The starting design was a nanobody (VHH) with no well-defined position on its target, human NACHT, LRR and PYD domains-containing protein 10 (NLRP10). All structures and binding changes described here were predicted computationally, not observed.

Target sequence: SLVVLQGSAGTGKTTLARKMVLDWATGTLYPGRFDYVFYVSCKEVVLLLESKLEQLLFWCCGDNQAPVTEILRQPERLLFILDGFDELQRPFEEKLKKRGLSPKESLLHLLIRRHTLPTCSLLITTRPLALRNLEPLLKQARHVHILGFSEEERARYFSSYFTDEKQADRAFDIVQKNDILYKACQVPGICWVVCSWLQGQMERGKVVLETPRNSTDIFMAYVSTFLPPDDDGGCSELSRHRVLRSLCSLAAEGIQHQRFLFEEAELRKHNLDGPRLAAFLSSNDYQLGLAIKKFYSFRHISFQDFFHAMSYLVKEDQ

Starting binder sequence: EVQLVESGGGLVQPGGSLRLSCAASGFTFSHYWMAWYRQAPGKGRELVAGITSEGYTSYADSVKGRFTISRDNAKNTLYLQMNSLRPEDTAVYYCAAQRSGFYTWGTPDYWGQGTLVTVSS

Here is the predicted structure of the unmutated complex.
Amino acid sequence: SLVVLQGSAGTGKTTLARKMVLDWATGTLYPGRFDYVFYVSCKEVVLLLESKLEQLLFWCCGDNQAPVTEILRQPERLLFILDGFDELQRPFEEKLKKRGLSPKESLLHLLIRRHTLPTCSLLITTRPLALRNLEPLLKQARHVHILGFSEEERARYFSSYFTDEKQADRAFDIVQKNDILYKACQVPGICWVVCSWLQGQMERGKVVLETPRNSTDIFMAYVSTFLPPDDDGGCSELSRHRVLRSLCSLAAEGIQHQRFLFEEAELRKHNLDGPRLAAFLSSNDYQLGLAIKKFYSFRHISFQDFFHAMSYLVKEDQ
Amino acid sequence: EVQLVESGGGLVQPGGSLRLSCAASGFTFSHYWMAWYRQAPGKGRELVAGITSEGYTSYADSVKGRFTISRDNAKNTLYLQMNSLRPEDTAVYYCAAQRSGFYTWGTPDYWGQGTLVTVSS
């Protein structure tokens, strides 16, 4: 079977996908239905240099001792979770073209079109904006929508985010007094940004006197709280403005090329120090053949979108 | 050099409780999914409980409601609280670590040496 799980950025699709893998492993979800469940991050699949099924399985298992023959003996007992189809696009196609392959011959497209392992089960997560690219590949798909947090779920999120119950109560009280902010927290990704912002304010001993009135203000409050000055010191406002422009430039370049993972050299091209920008960029190590390489990404896809949009507002000097 | 060292196993009567600990070193503990497996005599190793790097937990049906997995990232320690123990829980219990984010839940990257839990009257 094939299921498409769709929802706006930050609605918890990736969290749900990873929860499903663990619940399957413990026997709680789909008992006896699948011999193997594979989680595939679409933004990371660009790091695969070959389009062979064996390499995908090794990638997913994290070791070259994966019993490929046994896994493929009964394809109807396999589940592939393809997370973030909206993050797949151009860098993957460009790599295929460099190797003389068409996008139709990519492993992920062959899986989705049911040409490879046509009896396996698929779960695909995506933002709605990518459905126009996905739907022509689908045959008989069931669609499921994620709508975000209920009011009860928002309260629980704040309680679990903060280790101190008093902090959680204060943070939630601040949010509840602003209807626009409270409604924005229906989106789990925004809820995280708001909680992170409030925690940052409390850790810095600051009193929250004004709350953001829209999603742009929410991201700007986070940026203002966590944006460090440039390494060369001096005037902190000038240095922070330069770092902000560099983040916008990285995000814009990434969006232009549909790239969501960046090497350290790309950060240096934009005068960015990845470790100092942990509030905005996360890093992961990836096994690429015999080598391990570090890549950076924005902590949430919404940050890359936000900085890209902001690049049009930052004045061009030239 | 990665090390996972279990402790807290022993002999206990049915209905009793035990708390297992696993001290971890040699890797960034907070970035790993952690789990407890067990292996009864003559049987294969089975996943008992898991906890993601984000703190989400899951349990095998045979232990749900009786066992609680938890982690303390500040102490690099994984725990398993086992209540209402039954003779069927008799096994060697293993601590395991698997790198999060990019793997199916399959073969863990690292294993401990195991600690024996015996439940008998």

Residues were numbered sequentially along each chain, not by an antibody scheme. Each trial made substitutions in the best binder so far, called the parent sequence.

Trial 1 made W33A/T107Y, in CDR1 and CDR3, where the original residues had no assignable contacts. The pair was predicted to make the nanobody bind far better and was carried forward. The binder now had a defined pose, with Y107 against target C61 and P67 and no stable partner for A33. The new ring may have supplied a hydrophobic anchor, or removing tryptophan may have relieved crowding.

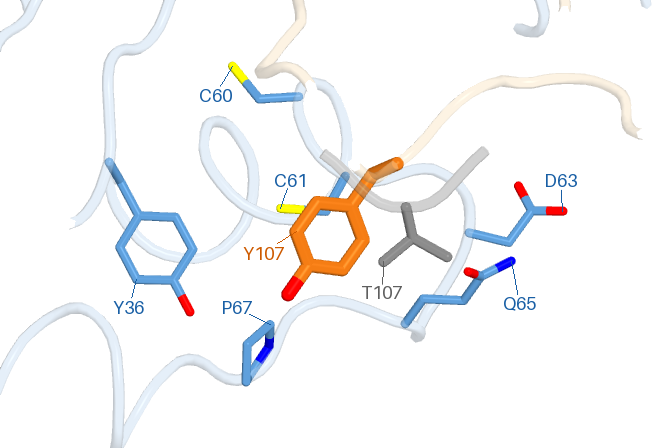
T107Y is shown with the old side chain in gray, the new one in orange, and target residues, including C61, Q65 and P67, in blue. These views use one predicted model apiece and draw its polar contacts as dashes; the text counts only contacts that most of the models share.

Trial 2 made G101A/Y107T in CDR3, where G101 had formed a backbone-to-backbone hydrogen bond with target S41 and Y107 had covered target C61 and P67. Predicted affinity went down sharply, and the parent sequence was kept. No reliable pose remained. An added methyl could have disturbed the backbone pairing, and threonine probably could not replace the ring, but these effects were not separated.

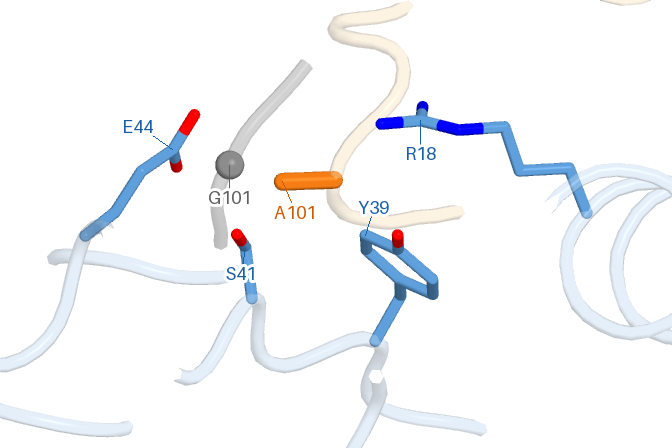
G101A is shown with target R18, Y39, S41 and E44.

Trial 3 made A33E at a position lacking steady contact. The variant was modelled as a tighter binder and became the parent sequence. E33 formed a salt bridge with target R18, the likely source of the gain. Binder E54 gave up its own bridge to R18 and hydrogen-bonded to target T15, while binder Y56 settled against target L22.

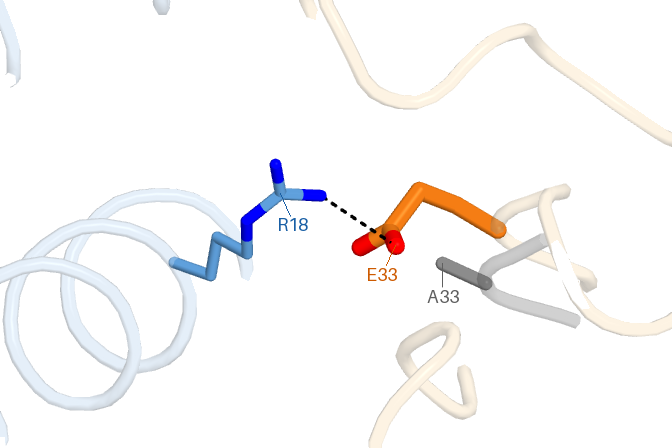
A33E is shown with target R18.

Trial 4 made E33A/Q98E/D109R. E33 had paired with target R18; in CDR3, Q98 had no lasting partner and D109 grazed target G62. Computed binding dropped slightly, and the set was discarded. A33 and E98 made no steady contact, and R109 only brushed target Q287 and I292. Losing the salt bridge probably outweighed new contacts from binder H31 to target S282 and R299.

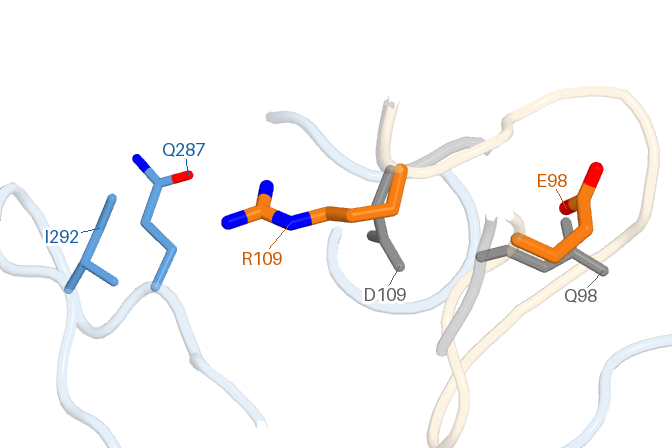
D109R and Q98E are shown with target Q287 and I292, the old binder overlaid on the new pose.

Trial 5 made H31T/R99W. H31 in CDR1 had packed against and hydrogen-bonded to target N284, while R99 in CDR3 just reached target W59. The pair was predicted to make the nanobody bind far worse and was not retained. The pose became uncertain, so contacts could not explain the loss. Tryptophan may have been too bulky, or the histidine contacts may have been missed.

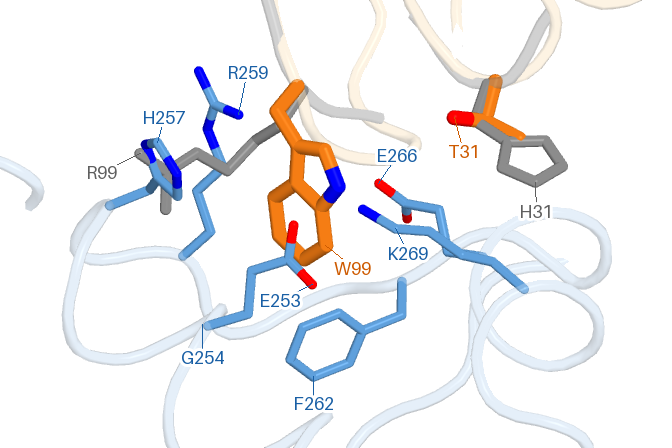
R99W and H31T are shown with target residues including E253, H257, R259 and F262, the old binder overlaid on the new pose.

Trial 6 made T28Y/I51E/E54Q/P108Q. T28 in CDR1 and P108 in CDR3 had no stable contacts; in CDR2, I51 skimmed target L22 and E54 hydrogen-bonded to target T15. Predicted affinity stayed about the same, and the parent sequence stood. Y28 lay across a target patch including P275, A278 and Y296, Q54 met target T14, T15 and H300, and E51 and Q108 were marginal. Packing lost elsewhere, including binder F102 on target V45 and binder Y107 on target Y36, may have offset the gains.

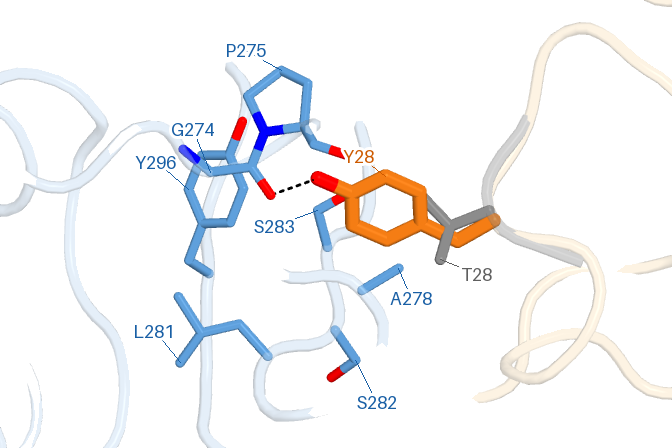
T28Y is shown with target G274, P275, A278, S282, S283 and Y296, the old binder overlaid on the new pose.

Trial 7 made E33A/D109R/Y110H. E33 had bridged to target R18, while D109 and Y110 lightly touched target G62 and Q287, respectively. The variant was modelled as slightly looser and was set aside. R109 formed a salt bridge with target D63 and binder E54 returned to R18, but A33 and H110 held no contact. These pairings apparently fell just short of replacing the E33 arrangement.

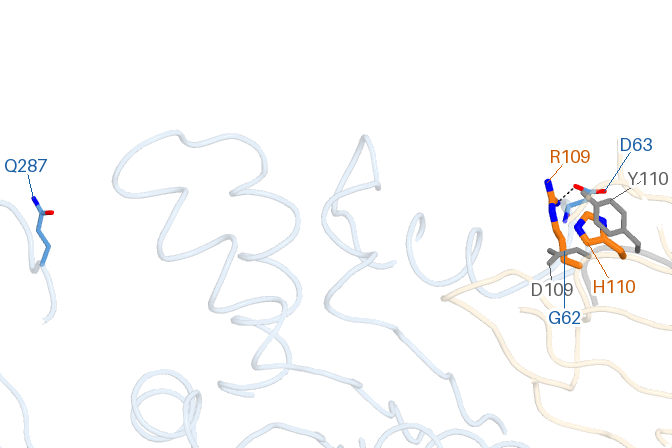
D109R and Y110H are shown with target G62, D63 and Q287.

Trial 8 made E33A/S100D. Both old residues had engaged target R18, E33 through its charge and S100 in CDR3 through a backbone hydrogen bond. Computed binding dropped steeply, and the parent sequence was kept. The binder could no longer be placed with confidence. Because E33A had accompanied only slight losses before, aspartate was the likelier cause, perhaps because its short side chain left a charge buried and unpaired.

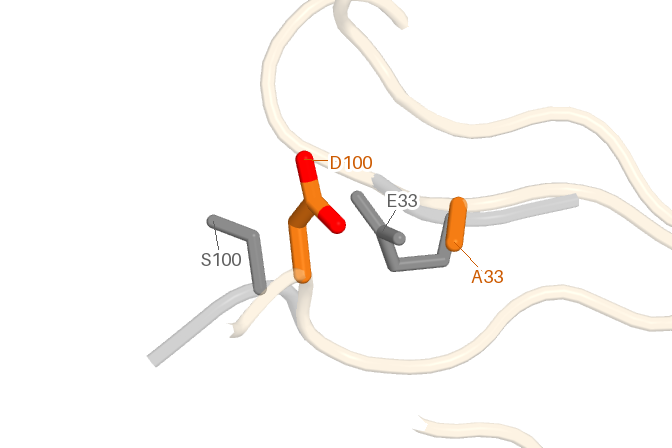
S100D and E33A are shown with the old binder overlaid on the new pose and no target residue near enough to draw.

Trial 9 made E33A/S100Q/G106N/D109R. E33 and S100 had held target R18, G106 in CDR3 had no steady partner, and D109 grazed target G62. The set was predicted to make the nanobody bind slightly better and defined the new parent sequence. N106 packed against target W24 and Y36 and hydrogen-bonded to the backbone of target D35. Q100 made only glancing contacts, and A33 and R109 no stable ones, while binder H31 gained contacts with target A278 and S282. Filling the site beside W24 plausibly helped, although no substitution was isolated.

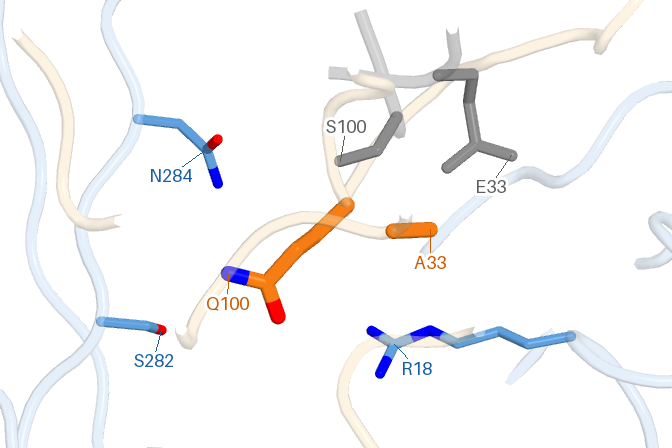
S100Q and E33A are shown with target R18, S282 and N284.

Trial 10 made Q100E/N106K/Y110H. Q100 had brushed target R18, Y39 and N284, N106 had engaged target W24, D35 and Y36, and Y110 had no regular contact. Predicted affinity was essentially unchanged, and the set was not adopted. E100 formed a salt bridge with R18, K106 kept the aromatic packing without the D35 bond, and H110 remained unengaged. Gain and loss may have cancelled. Negative charge itself appeared tolerable at position 100, at least on this longer side chain.

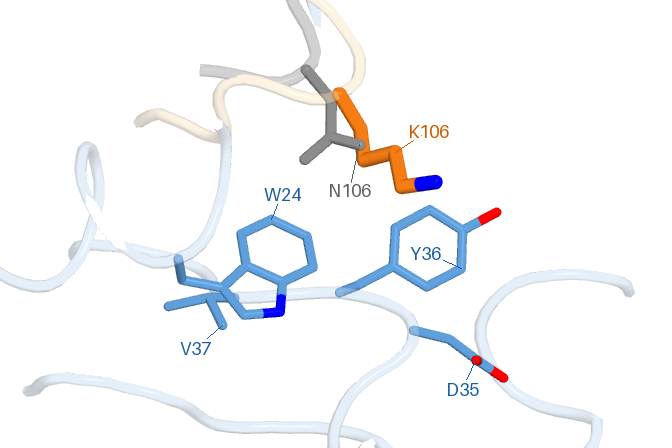
N106K is shown with target W24, D35, Y36 and V37.

Trial 11 made S30D/H31N/Q100E. In CDR1, S30 had a backbone hydrogen bond to target R299, and H31 rested on target A278, S282 and R299; Q100 lay loosely by target R18. The variant was modelled as on par with the parent sequence, which was retained. D30 had no steady contact, and N31 hydrogen-bonded to the backbone of target S283. E100 bridged to R18 as binder E54 let go, suggesting an exchange of partners with little net benefit.

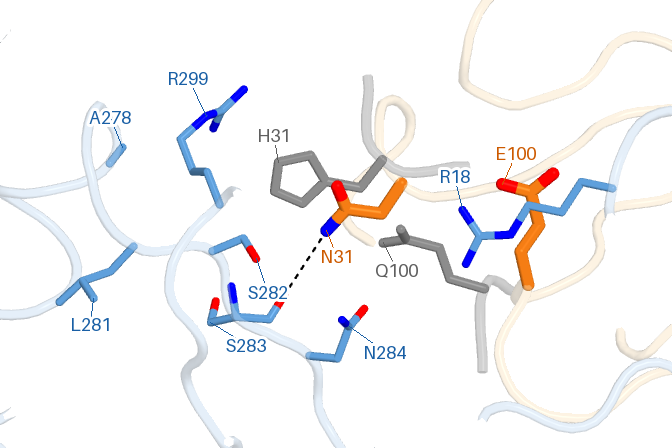
H31N and Q100E are shown with target R18, A278, S282, S283 and R299.

Trial 12 made Q100M/N106G/Y110H. Q100 had skimmed target R18, Y39 and N284, N106 had contacted target W24, D35 and Y36, and Y110 was unengaged. Computed binding dropped, and the set was discarded. M100 packed against N284, but G106 and H110 had no stable partners. Since Y110H had been tolerated in trial 10, lost packing at position 106 was a plausible cause, though methionine or the shifted contacts of binder H31 could have contributed.

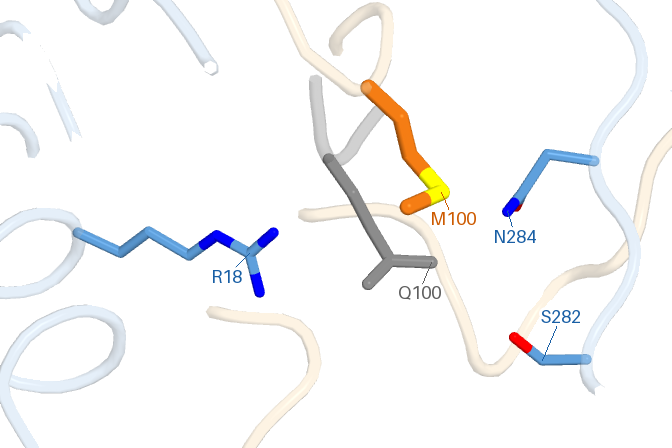
Q100M is shown with target R18, S282 and N284.

Trial 13 made H31I, replacing a histidine that had hydrogen-bonded to the backbone of target A278 and packed against A278, S282 and R299. The nanobody was predicted to bind about as well as before, and the parent sequence stood. I31 touched only S282, while binder R109 gained a salt bridge with target D63. The histidine's contacts seemed dispensable or readily compensated.

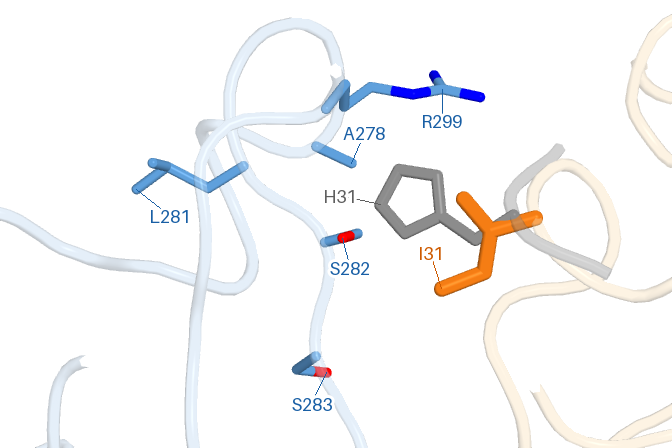
H31I is shown with target A278, L281, S282, S283 and R299.

Trial 14 made S30D/E54S/Q100E. S30 had hydrogen-bonded to target R299, E54 had engaged target R18, Y157 and W192, and Q100 had grazed R18. Predicted affinity stayed level, and the set was not carried forward. D30 and E100 formed salt bridges with R299 and R18, respectively, whereas S54 scarcely reached target T15 and Y157. The new charge pairs probably only made up for the lost contacts.

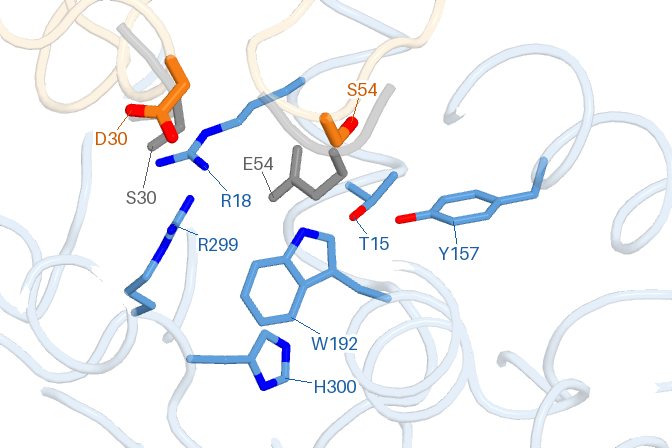
E54S and S30D are shown with target T15, R18, Y157, W192 and R299.

The best design overall came from trial 9. It differed from the start by W33A/S100Q/G106N/T107Y/D109R and was predicted to bind far better, with a confidently modelled interface.

Final binder sequence: EVQLVESGGGLVQPGGSLRLSCAASGFTFSHYAMAWYRQAPGKGRELVAGITSEGYTSYADSVKGRFTISRDNAKNTLYLQMNSLRPEDTAVYYCAAQRQGFYTWNYPRYWGQGTLVTVSS

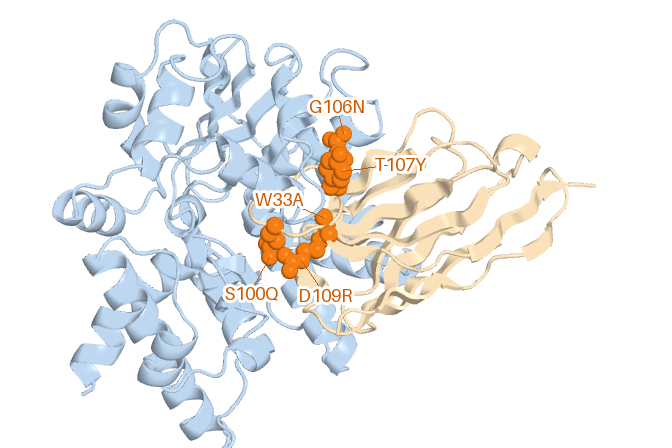
The final complex is shown with the target in pale blue, the binder in pale orange, and side chains that differ from the start as orange spheres.

Overall, the predictions favored an interface carried by CDR3. Binder G101 and Y103 paired backbone to backbone with S41 and Y39 of a target strand, while aromatic side chains covered hydrophobic surfaces: F102 on target V45, L56 and W59, W105 on target V21, L22 and A25, and Y107 on target C61 and P67. Positions 102 to 105 were never varied, so their importance was inferred from contacts alone. Position 106 appeared to prefer a side chain able to reach target W24 and Y36, as asparagine and lysine did. In CDR2, Y56 and S58 supplied hydrogen bonds to target D23.

The predictions also favored an acidic partner for target R18. Glutamate at binder position 33, 54 or 100 could serve, although only A33E showed a gain in isolation. Position 31 accepted histidine, asparagine or isoleucine. The combinations to avoid were G101A/Y107T, H31T/R99W and E33A/S100D, each of which altered CDR3 between positions 99 and 101 and left no defined pose, and, less severely, Q100M/N106G/Y110H, which removed the side chain lying against target W24 and Y36.